User: The target is the DUF6894 domain-containing protein from Pararoseomonas indoligenes.

Target sequence: MARYFFDKFNSIEHVRDEVGLELPHRDAARQTSQVLLADMPRGKFPDGARREFVVDVRDELGLLIYTCRLSFVGRWLDHTVPPLGNRAVPASE

Starting binder sequence: MVKSIFIKERSKYEEDDDEIKEAVSLEMQLHPGPKEVIEIRVESTMRPKDKKEKKKLRKDMKKFIKLLLDIVKDIIEEKKKKEKKK

Predicted complex (target, then binder):
């Protein structure tokens, strides 16, 4: 048994796990992170924006042993969403 | 309104130094509105301790892909149920 920490990144939020979870081995921690990651998009409906979800697994020594990213991109068929830099800054002229 | 559902899976596997990077692309094209397509991609990175752990990583990735497909199906079905009740 060892303690593993699951840091979550939810598009905008970053949540550091200060509690952790005791698991029998590293493989169990990786499997847990995959379940957590797969569940993060539930109930979300794409609104045309890119969404990313990340779960990082740290061990007791603070070593990052696994990271997994899920990218979620919605697109309009008849209009290409421009790069974020072009859309995110309205002209203030 | 969902007009079509198309799911395509692609996998790539890379090894550099002490890290294994696995990239799995689940391309799901669904039209929840008349003009929207959704794409989903997964990337993972691990620092395995030994060759035995590398082999377990591959087996666990297959299970993870199955879980992701189930979650995606649930998301699609939730949208369908909401539209049917109308």
């Amino acid at each position: 048994m060892a303690r593993y920490f699951f840091d979550k990144f939810n598009s905008i939020e970053h949540v550091r796990d200060e509690v952790g979870l005791e698991l029998p081995h590293r493989d169990a921690a990786r499997q847990t992170s995959q379940v957590l990651l797969a569940d993060m998009p539930r109930g979300k409906f794409p609104d045309g924006a890119r969404r990313e979800f990340v779960v990082d697994v740290r061990d007791e020594l603070g070593l990052l042993i696994y990271t997994c990213r899920l990218s979620f991109v919605g697109r309009w068929l008849d209009h290409t969403v421009p790069p974020l830099g072009n859309r995110a800054v309205p002209a203030s002229e | 309104m969902v007009k079509s559902i198309f799911i395509k899976e692609r996998s790539k596997y890379e090894e550099d130094d002490d890290e294994i990077k696995e990239a799995v692309s689940l391309e799901m094209q669904l039209h929840p509105g008349p003009k929207e397509v959704i794409e989903i991609r997964v990337e993972s990175t691990m620092r395995p301790k030994d060759k035995k752990e590398k082999k377990k990583l591959r087996k666990d990735m297959k299970k993870f892909i199955k879980l992701l497909l189930d979650i995606v199906k649930d998301i699609i079905e939730e949208k369908k149920k909401k539209e049917k009740k109308k």

Model: The structures and binding effects discussed here may be plausible, but all are computed rather than measured.

User: Binder Lys35, in a loop, makes a backbone hydrogen bond with target Leu77 and touches Asp78, while strand residue Val42 grazes target Cys68, Arg69 and Leu70. Is the K35N/V42L variant a stronger binder than the starting sequence?

Model: No, it is predicted to be equivalent, so the starting design remains the parent sequence. Asn35 keeps the backbone bond, which needs no particular side chain, and rests on target Trp76. Leu42 stays marginal, and binder Phe64 loses contact with target Cys68.

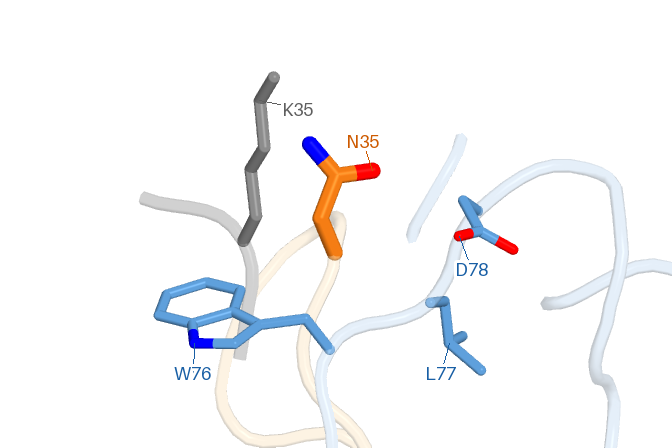
K35N beside target Trp76, Leu77 and Asp78, with the old side chain gray, the new one orange and target residues blue. Dashes in these pictures mark polar contacts in a single prediction; only those that persist from model to model count as bonds in the text.

User: The binder's strand residue Ile40 packs against target Leu70 and Phe72. Does I40Q make the association less stable?

Model: Yes, it is predicted to be less stable. No reliable pose emerges, but a polar amide probably suits these two hydrophobic neighbors poorly.

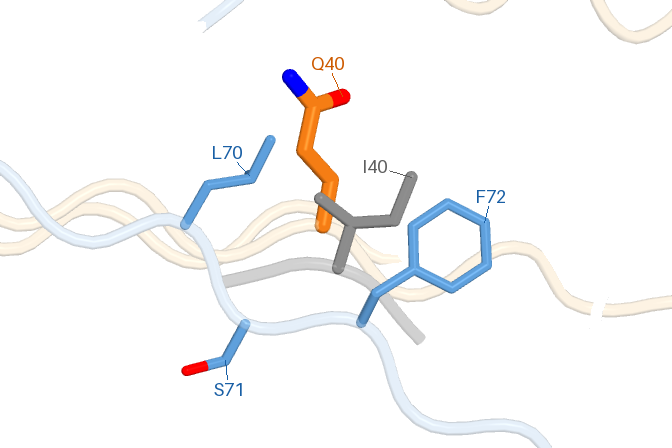
I40Q overlaid on the parent's pose, near target Leu70, Ser71 and Phe72.

User: Further along that strand, Met46 lies against target Arg30 and Tyr66. Tell me whether M46L affects binding.

Model: It seems to: predicted binding weakens. The variant's placement is uncertain, though branched leucine may lack the reach and flexibility that let methionine fit there.

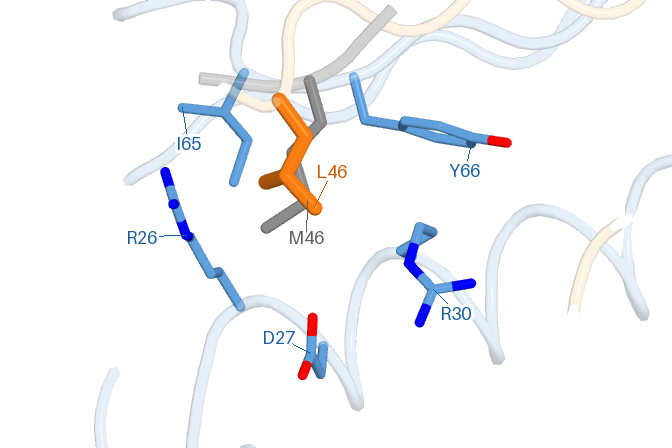
M46L with nearby target residues, including Arg30 and Tyr66.

User: Asp60, on the binder's helix, forms a salt bridge with target Arg30 and a hydrogen bond with Gln31. Is the D60E variant a poorer binder than the parent sequence?

Model: Yes, poorer in the predictions, and without a dependable pose. The charge is unchanged, so the extra methylene may put the carboxylate out of position for its two partners.

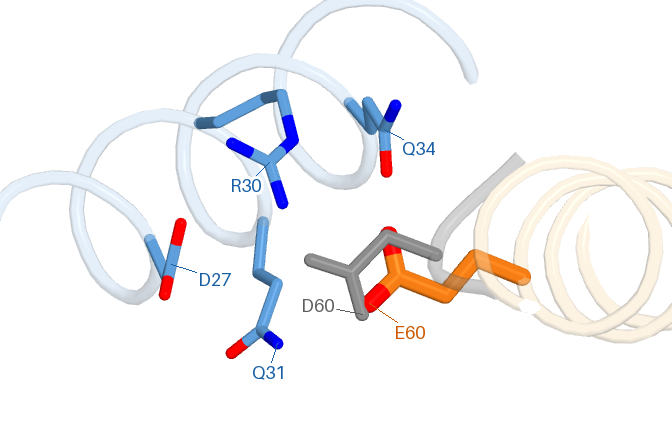
D60E overlaid on the parent's pose, near target Asp27, Arg30, Gln31 and Gln34.

User: Binder Ile38, in the strand, touches target Pro46 and Phe72. Could I38L give a tighter hold?

Model: Yes, a much tighter hold is predicted, and this variant becomes the parent sequence. Leu38 keeps only the Pro46 contact, while binder Glu27 gains a salt bridge with target Arg75. Moving the side-chain branch may let the strand settle differently, but the contacts hardly explain so large a gain.

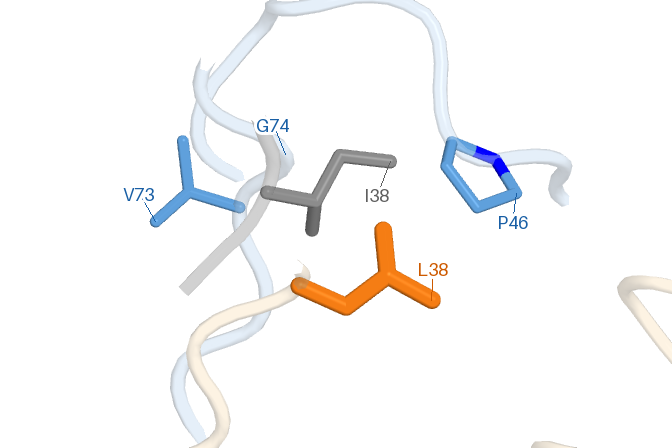
I38L in an overlay of the two binders, near target Pro46, Val73 and Gly74.

User: The binder's strand residue Arg41 bonds through its backbone to target Ser71, and helix residue Glu53 forms a salt bridge with target Arg26, close to Asp27. Assuming R41Q/E53Q were built, would it beat the parent sequence?

Model: Probably not; it is expected to fall far short. Gln41 keeps the backbone bond, but Gln53 only brushes Arg26 and Asp27. The missing salt bridge is a plausible cause, although either mutation could contribute.

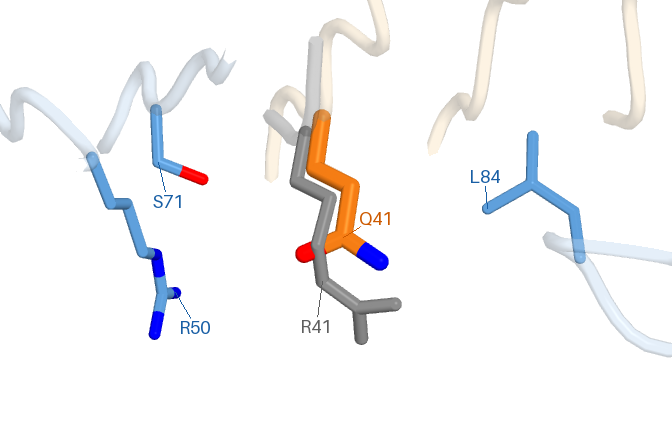
R41Q near target Arg50, Ser71 and Leu84.

User: Binder Glu39 pairs its backbone with target Val73 and also packs against it. Is the E39F variant a stronger binder than the parent sequence?

Model: No, it is predicted to be far weaker. Phe39 keeps only the backbone bond, and the bridge from binder Glu27 to target Arg75 disappears. A bulky, uncharged ring may be less welcome than an acid near that arginine.

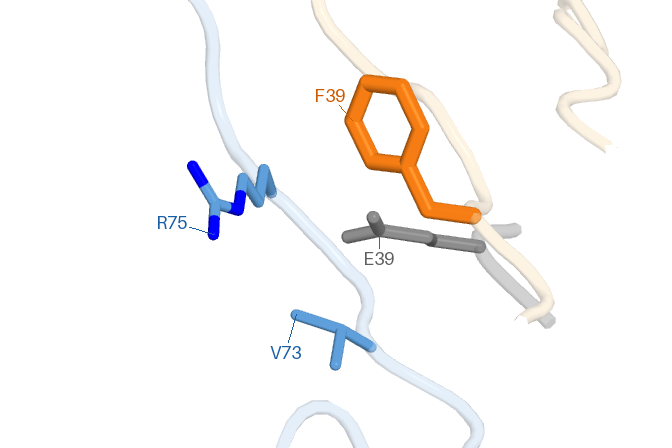
E39F beside target Val73 and Arg75.

User: Leu68, on the binder's helix, sits against target Ala38 and Leu70. Does L68Y make the association less stable?

Model: Yes, the computed association is much less stable. There is no trustworthy pose, but tyrosine's ring and hydroxyl are probably too large and polar for this hydrophobic spot.

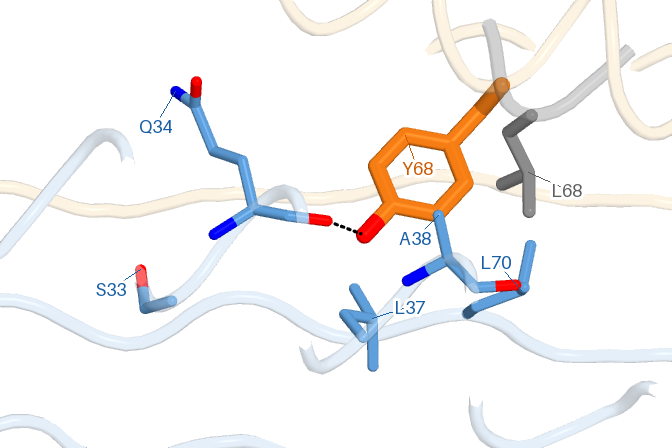
L68Y with surrounding target residues, including Leu37, Ala38 and Leu70.

User: Binder Lys35 has its backbone bond to target Leu77, and strand residue Ser44 nestles against target Tyr66 and Cys68. Tell me whether K35S/S44E affects binding.

Model: It seems to: predicted binding weakens sharply. Ser35 keeps the backbone bond, and Glu44 adds hydrogen bonds to target Gln34 and Tyr66. However, binder Phe64 loses target Ala38 and Cys68, and binder Glu27 loses its salt bridge. Glutamate may crowd the neighboring packing, though its effect isn't isolated.

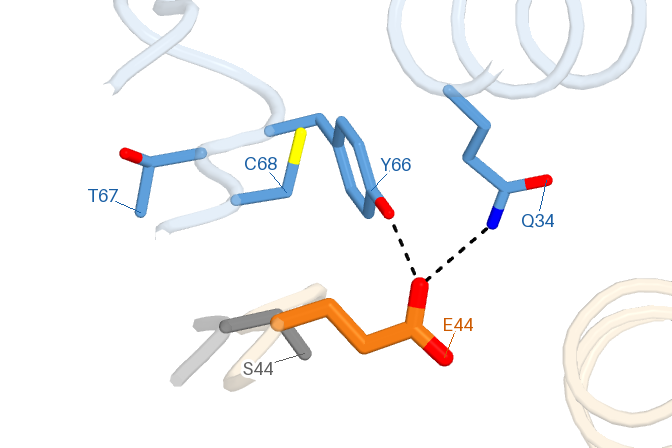
S44E among target Gln34, Tyr66, Thr67 and Cys68.

User: Arg47, in the loop after the binder's strand, hydrogen-bonds through its backbone to target Arg26. Is the R47V variant a poorer binder than the parent sequence?

Model: Yes, far poorer by prediction, with no well-defined pose. A backbone contact doesn't explain this side-chain preference; perhaps beta-branched valine changes the loop's shape.

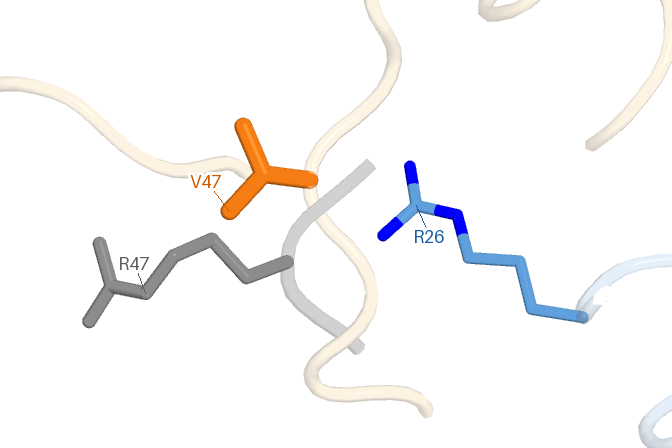
R47V beside target Arg26.

User: Binder Gln29 skims target Pro83 and Leu84. On the next strand, Val37 pairs its backbone with target Arg75 and touches Leu77. Could Q29V/V37L give a tighter hold?

Model: No, the modelled hold is looser. Val29 has no consistent target contact. Leu37 keeps valine's contacts and also leans on Arg75, which loses its bridge to binder Glu27. Leucine may disturb that arginine, but the two mutations can't be separated.

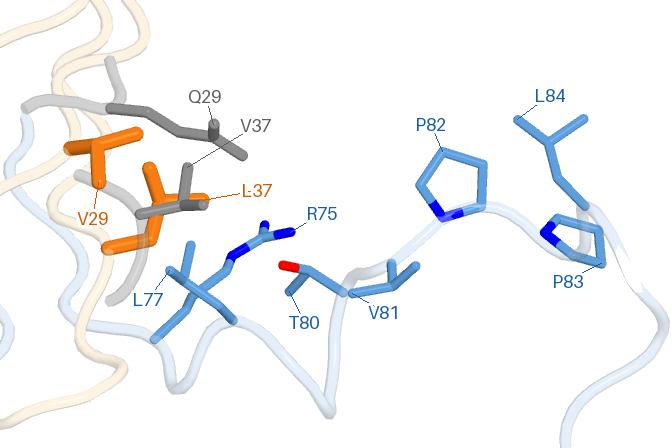
V37L and Q29V near target residues including Arg75, Leu77, Pro83 and Leu84.

User: Binder Met46 rests on target Arg30 and Tyr66, and binder Glu53 pairs with target Arg26. Assuming M46L/E53F were built, would it beat the parent sequence?

Model: Probably not; it is predicted to fall well short, and its pose is unresolved. M46L was already unfavorable alone, and phenylalanine at 53 cannot form a salt bridge, so both may contribute.

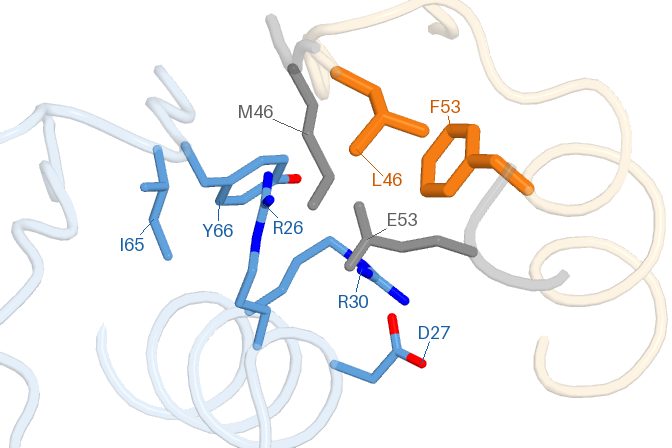
E53F and M46L overlaid on the parent's pose, near target residues including Arg26, Arg30 and Tyr66.

User: The binder's strand residue Glu36 touches target Trp76, and helix residue Phe64 contacts target Gln34, Leu37, Ala38 and Cys68. Is the E36T/F64L variant a stronger binder than the parent sequence?

Model: No, it is computed to be much weaker and cannot be placed reliably. Leucine probably covers less of that broad patch than the aromatic ring does, though E36T may share responsibility.

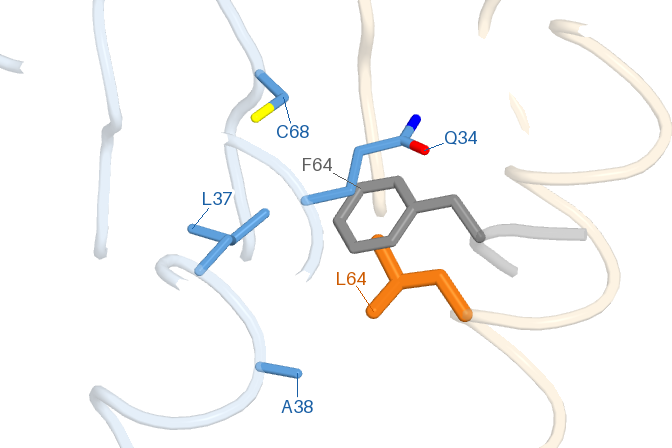
F64L among target Gln34, Leu37, Ala38 and Cys68.

User: Met61, on the binder's helix, only lightly touches target Gln34 and Tyr66. Does M61L make the association less stable?

Model: Yes, much less stable in the predictions, with no convincing pose. Such faint contacts don't account for this. Methionine might instead help seat the helix against the binder's own strand.

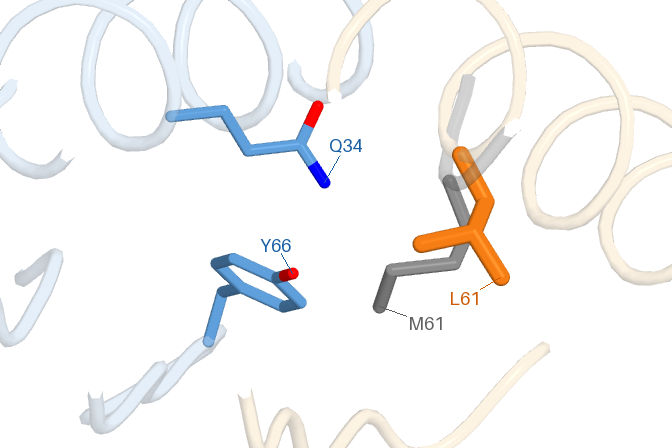
M61L overlaid on the parent's pose, near target Gln34 and Tyr66.

User: Binder Glu39 bonds to and packs against target Val73, while helix residue Ile75 meets target Pro41, Arg42 and Phe45. Tell me whether E39D/I75E affects binding.

Model: It seems to: predicted binding improves, and this becomes the parent sequence. Asp39 keeps the backbone bond, Glu75 lies against Arg42 and Phe45, and binder Val72 now reaches Phe45 too. Binder Glu27 loses its bridge, which therefore looks dispensable, while binder Phe64 leaves target Cys68 and binder Lys79 leaves Phe45. An acid may suit the area around Arg42, but Glu75 shows no salt bridge, and neither mutation can be credited alone.

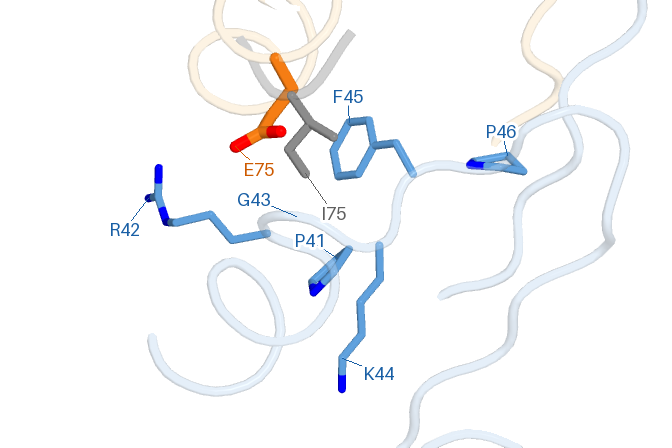
I75E beside the target stretch from Pro41 to Pro46, including Arg42 and Phe45.

User: Binder Ser44 contacts target Tyr66 and Cys68, and binder Met46 contacts target Arg30 and Tyr66. Is the S44T/M46Q variant a poorer binder than the parent sequence?

Model: Yes, it is expected to be far poorer. Thr44 keeps both neighbors, but Gln46 loses Arg30, and binder Lys49 comes off target Arg26. Gains elsewhere, including a bridge from binder Asp39 to target Arg75, don't appear to compensate. Glutamine may be too polar to replace methionine, though threonine's added bulk could also matter.

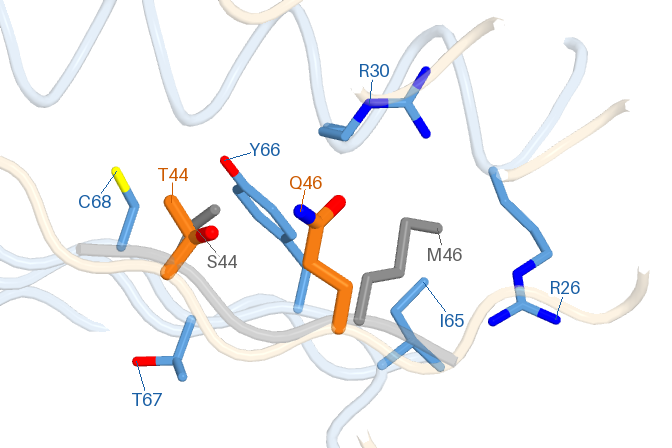
S44T and M46Q near target residues including Arg30, Tyr66 and Cys68.

User: Binder Val42 makes only glancing contact with target Cys68, Arg69 and Leu70. Could V42L alone give a tighter hold?

Model: No, a far looser hold is predicted. Leu42 grazes the same residues plus target Leu37, and the binder gains packing elsewhere, so the contacts don't explain the drop. The mutation was tolerated alongside K35N in the starting design, suggesting that its effect depends on the surrounding sequence.

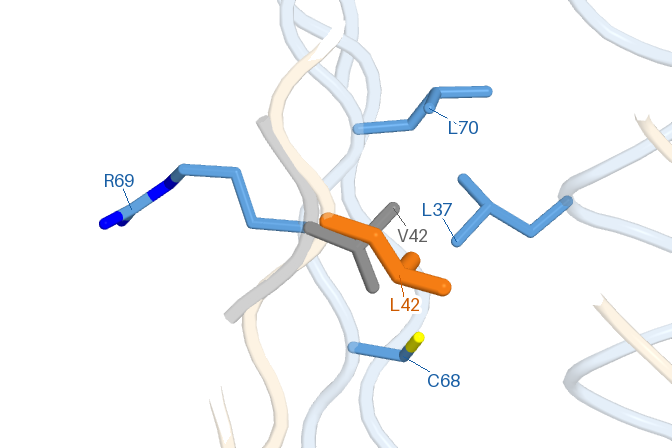
V42L near target Leu37, Cys68, Arg69 and Leu70.

User: Binder Glu36 now just brushes target Arg75 and Trp76, and binder Phe64 covers target Gln34, Leu37 and Ala38. Assuming E36Q/F64S were built, would it beat the parent sequence?

Model: Probably not; the predictions put it far behind. Gln36 rests on Trp76 and Ser64 hydrogen-bonds to Gln34, but the Leu37 and Ala38 contacts vanish. Binder Lys56 and Leu57 also lose target Asp27 and Arg30. New polar bonds probably cannot replace the ring's packing, although both variants at 64 also change position 36.

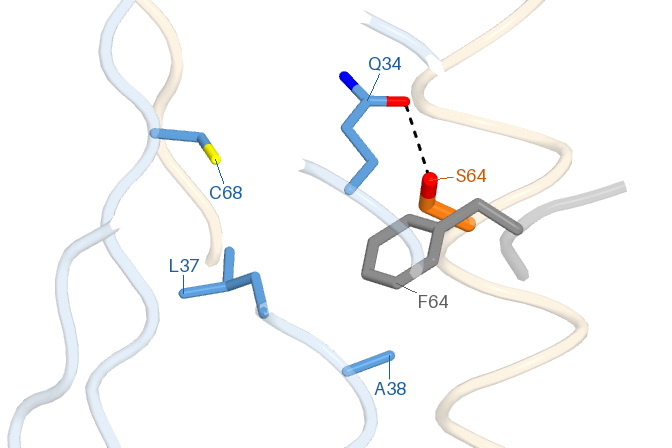
F64S among target Gln34, Leu37, Ala38 and Cys68.

User: Which design is best overall?

Model: The one carrying I38L, E39D and I75E, which has a confidently modelled interface and is predicted to bind far better than the starting design.

Final binder sequence: MVKSIFIKERSKYEEDDDEIKEAVSLEMQLHPGPKEVLDIRVESTMRPKDKKEKKKLRKDMKKFIKLLLDIVKDEIEEKKKKEKKK

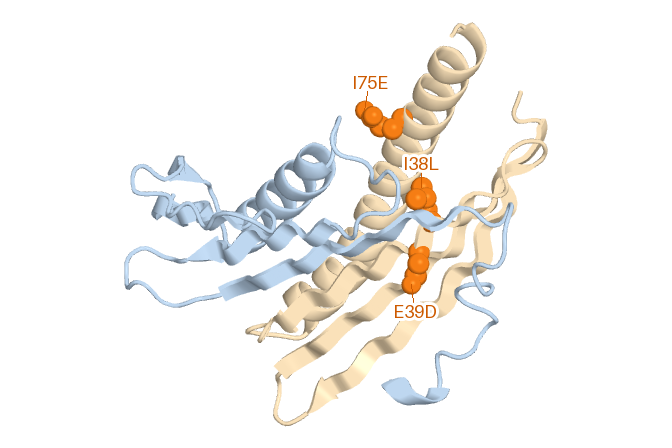
The final complex, with the target pale blue, the binder pale orange and side chains that differ from the start as orange spheres.

User: What does this target want from a binder?

Model: The predictions favor a strand and a helix working together. Binder positions 37, 39, 41, 43 and 45 pair their backbones with target Arg75, Val73, Ser71, Arg69 and Thr67. Along that strand, they favor leucine at 38, hydrophobic Ile40 against target Phe72, and flexible Met46 against target Arg30 and Tyr66. Small Val42 and Ser44 look safest, as does Arg47 in the following loop.

On the binder's helix, the predictions favor acids facing target arginines: Glu53 for Arg26, and the shorter Asp60 for Arg30. Binder Phe64 and Leu68 supply hydrophobic cover for target Leu37, Ala38 and Leu70, while Met61 seems to matter despite little contact. Asp39 and Glu75 are favored as a pair.

They disfavor polar residues at 40, aromatic rings at 39 and 68, and probably anything that shrinks Phe64 or neutralizes Glu53. Even conservative swaps at 46, 60 and 61 weaken predicted binding, and extra hydrogen bonds do not rescue the variants that lose packing.